Designing a minibinder against HERC4

A histidine stands just before a strand of the target, the E3 ubiquitin-protein ligase HERC4 from Polyphaga, at a spot where a helix and a strand of a 74-residue minibinder both meet it. Every structure and every effect on binding described here is computed, and none is measured.

Target sequence: MFGWGSTIHGELGLGGIEDEHVLTPTVLDWYLANTVVEAALGDNHTLLLSSDGNIFSCGNNDYGQLGHDLPRKRPQLVSGLSAHQITHIACGSMHSMALNRWGQVFTWGSDYHGQLGQQIGENIQPVPKIVKSLAKYHVVQICCGQRHSMALTNSELYHFLLAVSIHRGEILQLF

Starting binder sequence: HDSIMRVVMEFRVVDEEALRDVEDIRRTGHRALAKQAGSEERVRARLRQDGSRVRIDILARLPGPRPLELILIQ

Computed backbone of the complex, before any changes:
């Protein structure tokens, strides 16, 4: 696997390359030792899902979006998700999301806009935590926008769609 | 067999930042359903604005008969 672009935050996982920009493809040695089945790219951070259901992260961690405090410029294991058998990953601008094989969803990073779905009064969550409000659903897919998260659930309610208020707007109806 | 899923979201938008957030919601909803459908061509997501009211309408052709729901967090 080869990476290009800005490395200011270590989002390419190249192990502390000092050039602000990588102008040529660089072999990422970590990828030679691991089987990556999915990658998710935030604005300045990266999640990598391995075939054994583990997540590795690198890049910016100013909002706890890496889910660990290990060196950030190369992929490091998000140990808080060990044994959860992750099947899907997603990144927003400054937050991270994971889905395990049992339909459980975990979020971490910035919560300034409520994008973590947690009921904690803190703006940053640097440890992956289950999203309890989704526990009553069977989640089959996850996705993130810049400052929001989405979950696709398996439901018996054929017409139900969730409406959510944006802090500067109001959701009237969702169908 | 395929199923047809339609998602309609309406917002009252008070400024440019909120409009950018709603457009991002449209892109994210499209992406989530395209990932589930297995292709981009199976999903269409449109945004219409009428004054401060903004509507997102997503139509997706999904494999299988099982009903799904899209949940927006935040």
């Amino acid at each position: 696997m080869f990476g290009w672009g800005s490395t200011i935050h270590g989002e390419l996982g190249l192990g502390g390359i000092e050039d602000e920009h990588v102008l040529t493809p660089t072999v990422l040695d970590w990828y030679l030792a691991n089987t990556v089945v999915e990658a998710a790219l935030g604005d300045n951070h990266t999640l990598l899902l391995s075939s054994d259901g583990n997540i590795f992260s690198c890049g910016n961690n100013d909002y706890g979006q890496l889910g660990h405090d290990l060196p950030r410029k190369r992929p490091q294991l998000v140990s808080g998700l060990s044994a959860h058998q992750i099947t899907h990953i997603a990144c927003g601008s400054m937050h991270s999301m994971a889905l395990n094989r049992w339909g459980q969803v975990f979020t971490w990073g910035s919560d300034y806009h409520g994008q973590l779905g947690q009921q904690i009064g803190e703006n940053i969550q640097p440890v992956p935590k289950i999203v309890k409000s989704l526990a009553k659903y069977h989640v089959v897919q996850i996705c993130c926008g810049q400052r929001h998260s989405m979950a696709l659930t398996n439901s018996e309610l054929y017409h139900f769609l969730l409406a959510v208020s944006i802090h500067r707007g109001e959701i009237l109806q969702l169908f | 067999h395929d199923s047809i899923m339609r998602v309609v979201m309406e917002f009252r938008v008070v400024d440019e930042e909120a409009l950018r957030d709603v457009e991002d919601i449209r892109r994210t909803g499209h992406r989530a359903l395209a990932k589930q459908a297995g292709s981009e061509e199976r999903v269409r997501a449109r945004l219409r604005q009428d004054g401060s009211r903004v509507r997102i309408d997503i139509l997706a052709r999904l494999p299988g008969p099982r009903p799904l729901e899209l949940i927006l967090i935040q």

The histidine is target H148, and the strand after it runs from S149 to T153. In the starting model, the binder's fourth strand pairs with this strand through the backbones of E69, I71 and I73. The binder's first helix lies across target C143 to M150, and its first strand reaches the target's C-terminal stretch. Each variant makes one substitution in the binder and is compared with the best design so far, initially the starting design.

Variant 1. With Q74→A, the interaction is predicted to gain strength over the starting design. The glutamine at the binder's C-terminus packs on target H148, whereas alanine only grazes H148 and nearby H113, G114, S165 and I166. Elsewhere, binder R66 gains a salt bridge with target E156 and binder L68 meets target T153, while binder P67 leaves target Y158. A small terminal residue may let the strand settle more easily, though the local contacts do not explain the gain. A74 is carried forward.

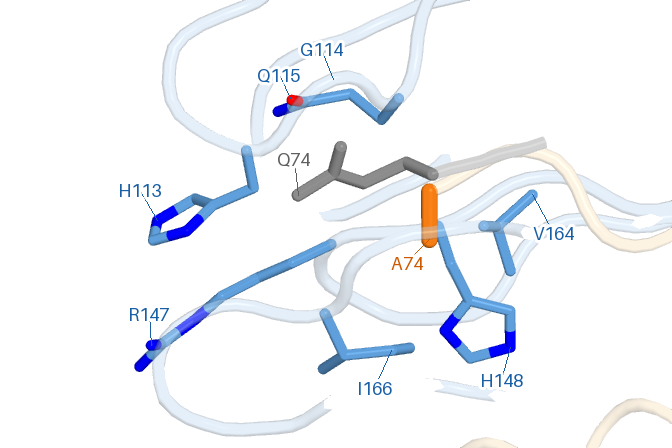
Q74→A beside target H113, G114, H148 and I166, with the old side chain gray, the new one orange and the target's residues blue. Only one of the repeated predictions is pictured each time, with dashes for its possible hydrogen bonds; the discussion ignores those that don't recur across predictions.

Variant 2. Relative to the best design so far, T28→N is predicted to bind far worse. On the first helix, threonine fits against target C143, C144, G145, H148 and M150 and hydrogen-bonds to H148. Asparagine keeps the hydrogen bond but loses C144 and G145, and binder R31 and A32 come away from the cysteines. The hydrogen bond alone is apparently not enough, and threonine's compact, partly nonpolar shape seems to matter too. T28 stays.

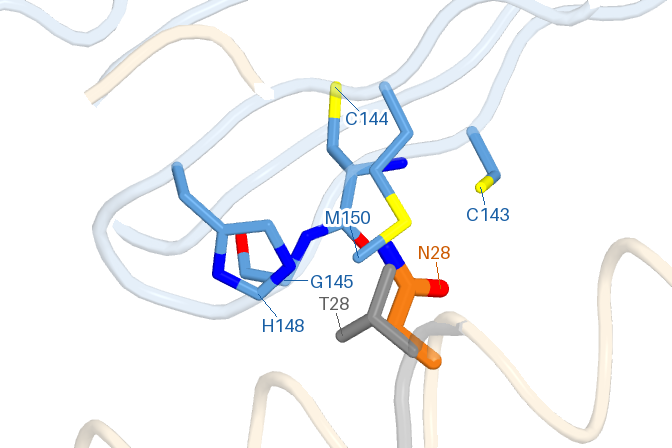
T28→N with target C143, C144, G145, H148 and M150.

Variant 3. The L70→A variant is modelled as a much weaker binder than the best design so far. Leucine on the fourth strand rests on target M150 and L152, while alanine hardly reaches the target. Binder I25 and T28 also lose M150, and binder Q36 loses L152. This suggests that the leucine completes a hydrophobic cluster on which the helix depends as well. L70 is retained.

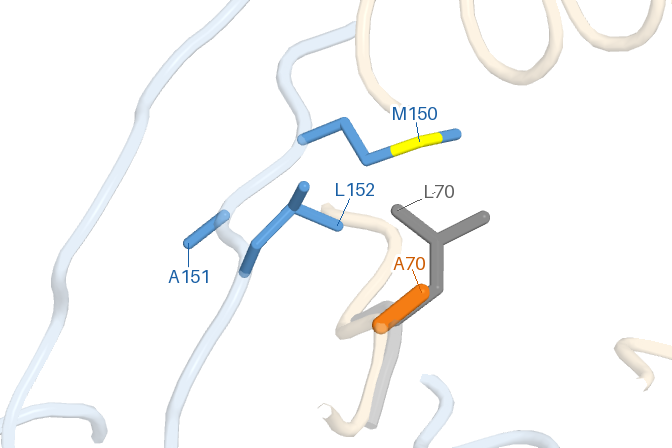
L70→A with target M150, A151 and L152.

Variant 4. The computed interaction of the R12→Y variant loses strength against the best design so far. Arginine on the first strand only brushes target E170 at this stage, and tyrosine makes equally faint contact with target S165 and I166. The salt bridge from binder R66 to target E156 also disappears. A positive charge near E170 may help, but such light contacts leave the cause uncertain. The arginine is kept.

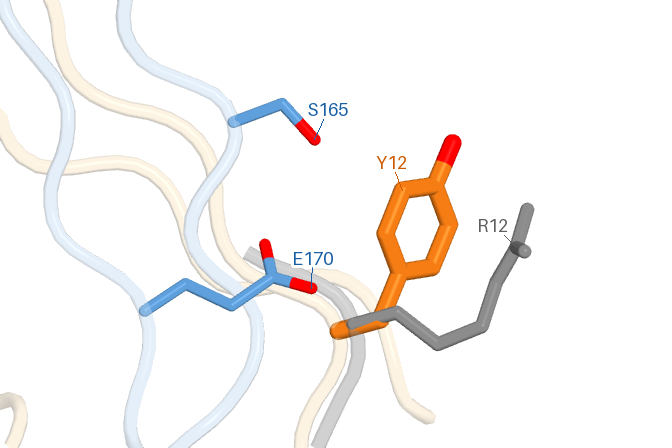
R12→Y near target S165 and E170.

Variant 5. Compared with the best design so far, L72→N is expected to bind far less well. This fourth-strand leucine covers target H148, M150 and V164, and asparagine retains only M150. The binder shifts on the target: its I73 leaves target Q115 and its L68 leaves target T153, although its helix picks up hydrogen bonds to target Q141. A shorter, polar amide is probably a poor match for this largely nonpolar surface. L72 stays.

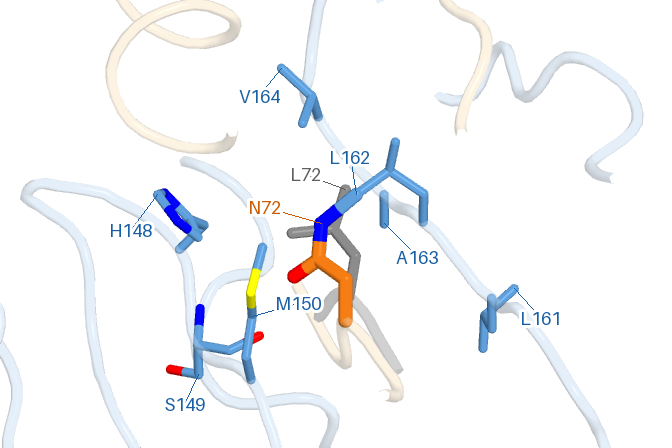
L72→N with target H148, M150 and V164.

Variant 6. The E10→I variant is predicted to be a far weaker binder than the best design so far. Glutamate on the first strand makes only glancing contact with target I171 and L172. With isoleucine, the model cannot place the binder reliably, so there are no new contacts to interpret. The old ones do not account for so large a change. The substitution is dropped.

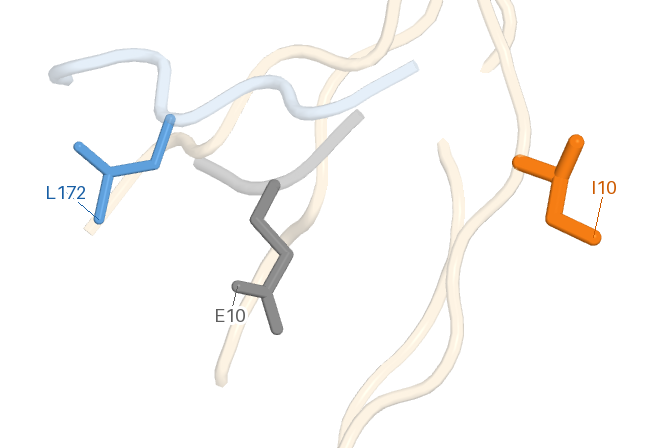
E10→I near target L172, with the variant laid onto the earlier design's pose.

Variant 7. With F11→P, the modelled interaction loses strength against the best design so far. Phenylalanine on the first strand lies against target I166, which proline scarcely reaches, and binder L68 loses target T153. Proline removes a broad hydrophobic ring and also lacks the backbone NH used in strand pairing, so either effect could contribute. F11 remains.

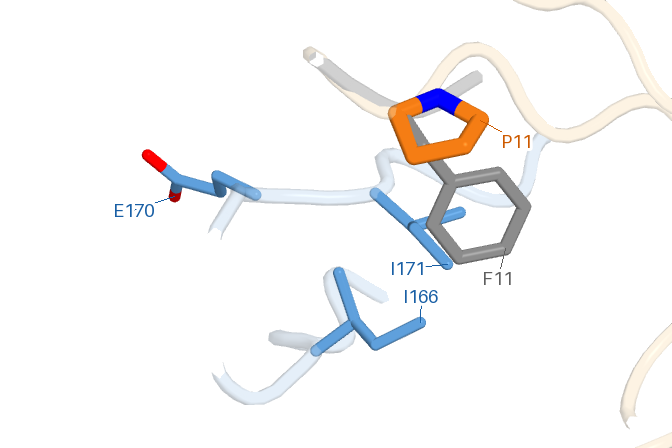
F11→P with target I166, E170 and I171.

Variant 8. Relative to the best design so far, P67→R is predicted to bind better. The proline, in the loop before the fourth strand, has no lasting contact with the target, whereas arginine forms a backbone-to-backbone hydrogen bond with target S155. Binder A32 and Q36 also gain hydrogen bonds to target Q141, while the R66 salt bridge and the contact of binder L68 with target T153 are lost. Since the new bond at position 67 uses the main chain, the benefit may owe more to freeing the loop from proline than to adding a charge. R67 is carried forward.

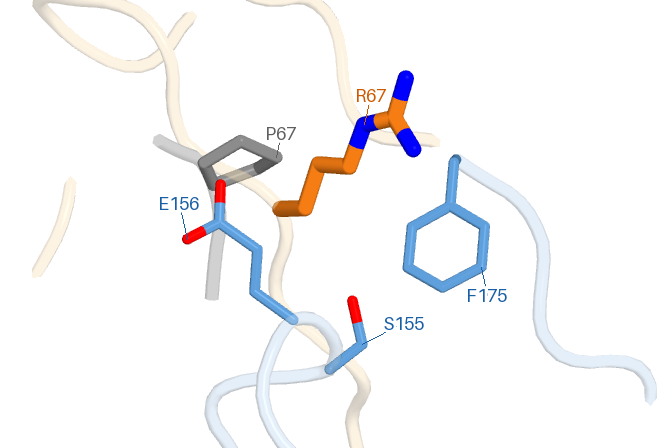
P67→R with target S155, E156 and F175.

Variant 9. In predicted binding, the R6→A variant is about the same as the best design so far. Neither arginine nor alanine at this first-strand position holds a consistent contact with the target. The side chain seems to lie outside the working interface, where its size and charge matter little. With no clear gain, R6 is kept.

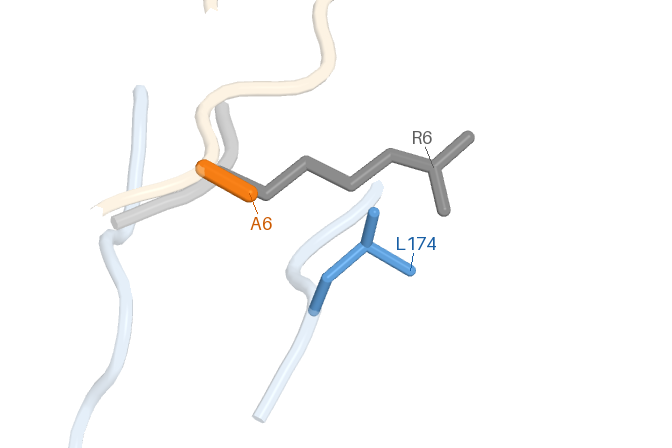
R6→A near target L174.

Variant 10. The interaction made by the L33→F variant roughly keeps the computed strength of the best design so far. Leucine and phenylalanine both pack from the first helix onto target L152. Binder A18 gains target I166 and binder A32 gains L152, but A32 loses its hydrogen bond to target Q141, and binder L68 and E69 also give up packing. The position appears to accept either hydrophobic side chain, with gains and losses cancelling. L33 stays.

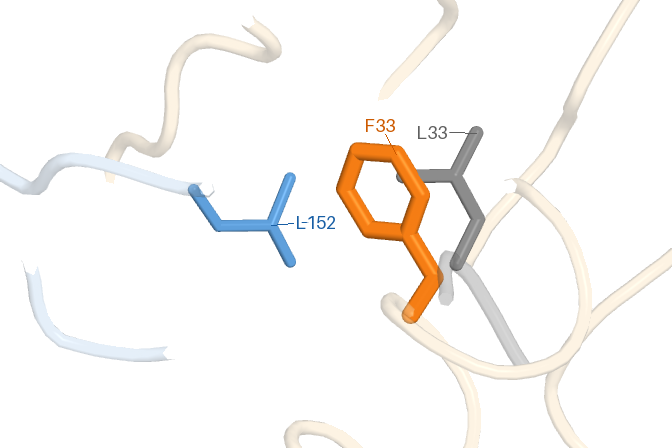
L33→F with target L152.

Variant 11. Against the best design so far, L70→F is expected to bind worse. Phenylalanine reaches the same target residues as leucine, M150 and L152, but binder L68 loses L152 and binder E69 loses target L161. The larger ring may disturb its neighbours along the strand. Taken with the alanine variant, this suggests a space that needs filling and that suits leucine's size and shape. L70 is again retained.

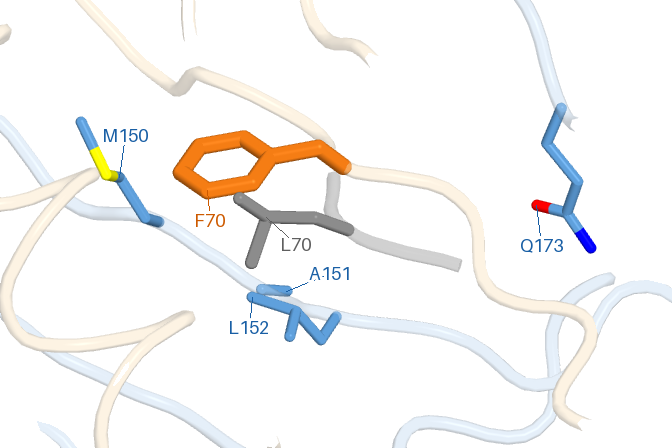
L70→F with target M150, L152 and Q173.

Variant 12. The D21→K variant is modelled as a weaker binder than the best design so far. Aspartate on the first helix forms salt bridges with target R147 and R168. Lysine loses them and rests on target I166 instead. The helix also loses its hydrogen bonds to target Q141, while binder M9 and L72 gain packing on target L174. The likely cost is the replacement of a complementary charge with one that the arginines repel. D21 stays.

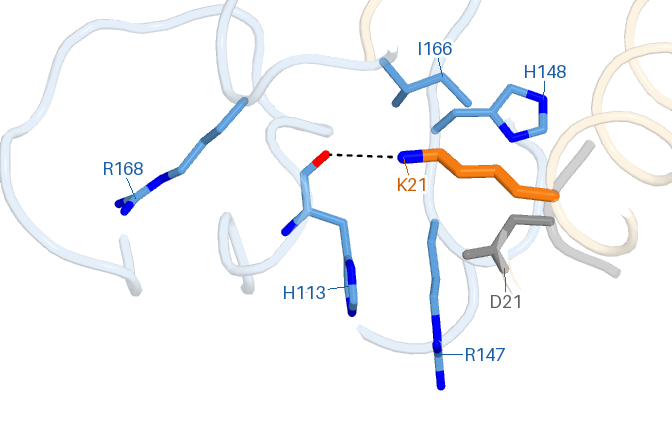
D21→K with target R147, I166 and R168.

Variant 13. With I25→Q, the predicted interaction loses much of its strength against the best design so far. Isoleucine on the first helix packs on target H148 and M150, the same patch that binder T28 and L72 touch. The glutamine variant yields no trustworthy placement, so its contacts are unknown. Plausibly, a flexible polar side chain cannot replace a branched hydrophobic one in this cluster. The isoleucine is kept.

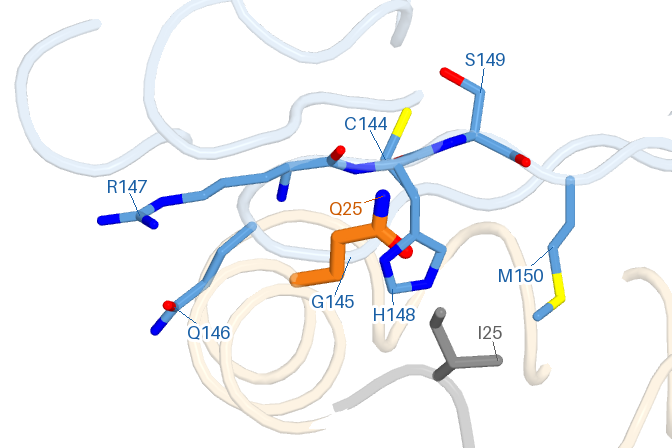
I25→Q near target H148 and M150, with the variant laid onto the earlier design's pose.

Variant 14. Relative to the best design so far, L68→F is computed to bind worse. Leucine in the loop before the fourth strand contacts target L152, and phenylalanine extends this to target V140 and N154. However, binder A32 and Q36 lose their hold on target Q141. The ring may crowd the end of the helix, so that wider contact at one position costs the interface as a whole. L68 remains.

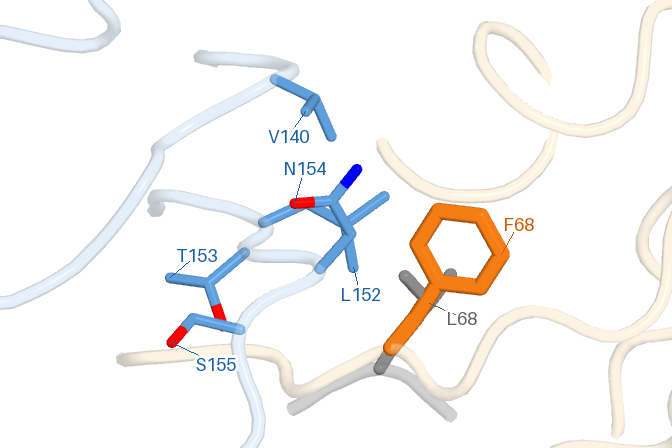
L68→F with target V140, L152 and N154.

Variant 15. The A74→Q variant, which restores the original terminal residue, is predicted to be a weaker binder than the best design so far. Alanine by now packs on target H148 and I166, whereas glutamine only skims target H113, G114, Q115 and H148. The binder shifts, and its E69 loses target L161. This agrees with the first variant and supports the inference that the smaller residue seats better here. A74 stays.

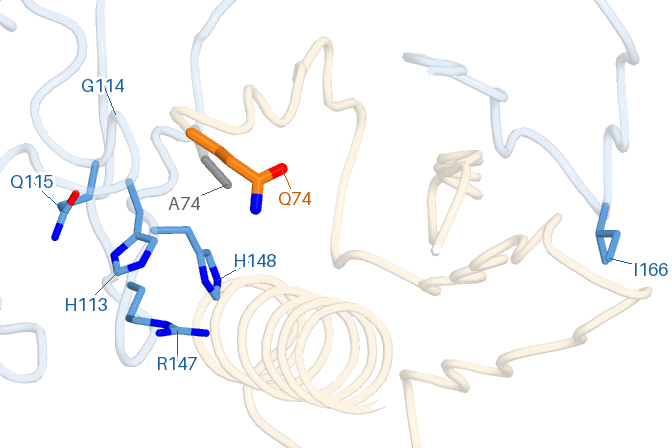
A74→Q with target H113, G114, Q115, H148 and I166.

Variant 16. With E69→S, the modelled interaction gains strength over the best design so far. At the start of the fourth strand, both residues make the backbone hydrogen bond to target T153. Glutamate lies against target S155 and L161, while serine packs on target L157. A small neutral side chain may fit more easily among these leucines, and it removes a negative charge from the neighbourhood of target E156. S69 is carried forward.

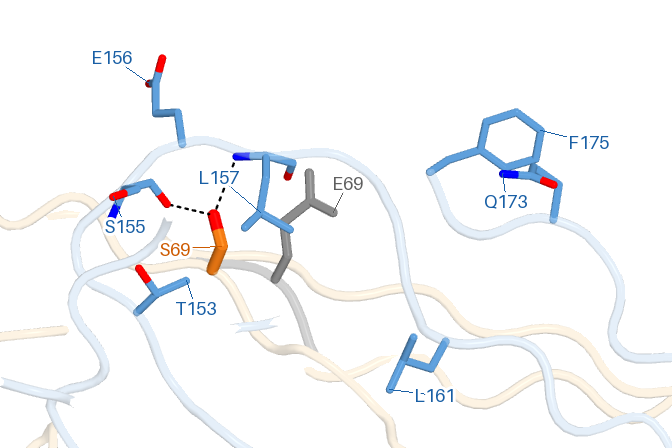
E69→S with target T153, S155, L157 and L161.

The best design overall combines Q74→A, P67→R and E69→S. It is predicted to bind far better than the starting design, and its interface is modelled with confidence. R67 has no steady contact in this last model, so its bond to target S155 may not be a lasting feature.

Final binder sequence: HDSIMRVVMEFRVVDEEALRDVEDIRRTGHRALAKQAGSEERVRARLRQDGSRVRIDILARLPGPRRLSLILIA

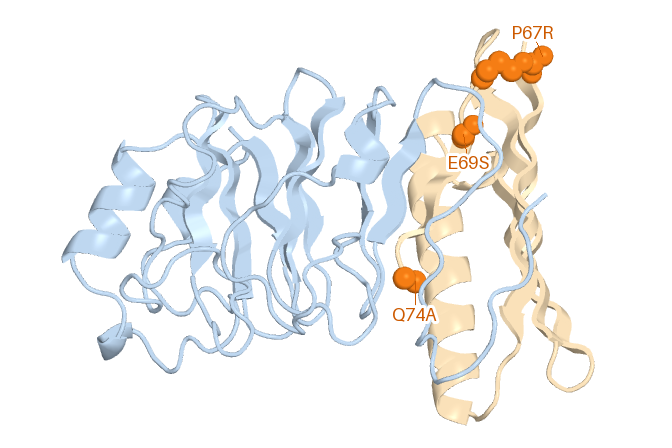
The whole final complex, with the target pale blue, the binder pale orange and the side chains that differ from the start as orange spheres.

For this target, the predictions favor a binder that pairs a strand with target S149 to T153 and covers target H148, M150 and L152 with well-fitted side chains. Binder I25, L70 and L72 supply the hydrophobic core, and T28 adds close packing and a hydrogen bond to H148. Around them, the models favor an acidic residue at binder position 21 facing target R147, phenylalanine at 11 against target I166, and either leucine or phenylalanine at 33. Binder I71, I73, E17 and D24 also contact the target, but are not varied here.

At the edges of the pairing strand, the predictions favor small residues, serine at binder position 69 and alanine at 74, with arginine preferred to proline at 67. They disfavor polar amides at 25, 28 and 72, alanine at 70, phenylalanine at 68 or 70, lysine at 21 and proline at 11. E10 and R12 also fare better than the replacements tried, for reasons their contacts leave unclear.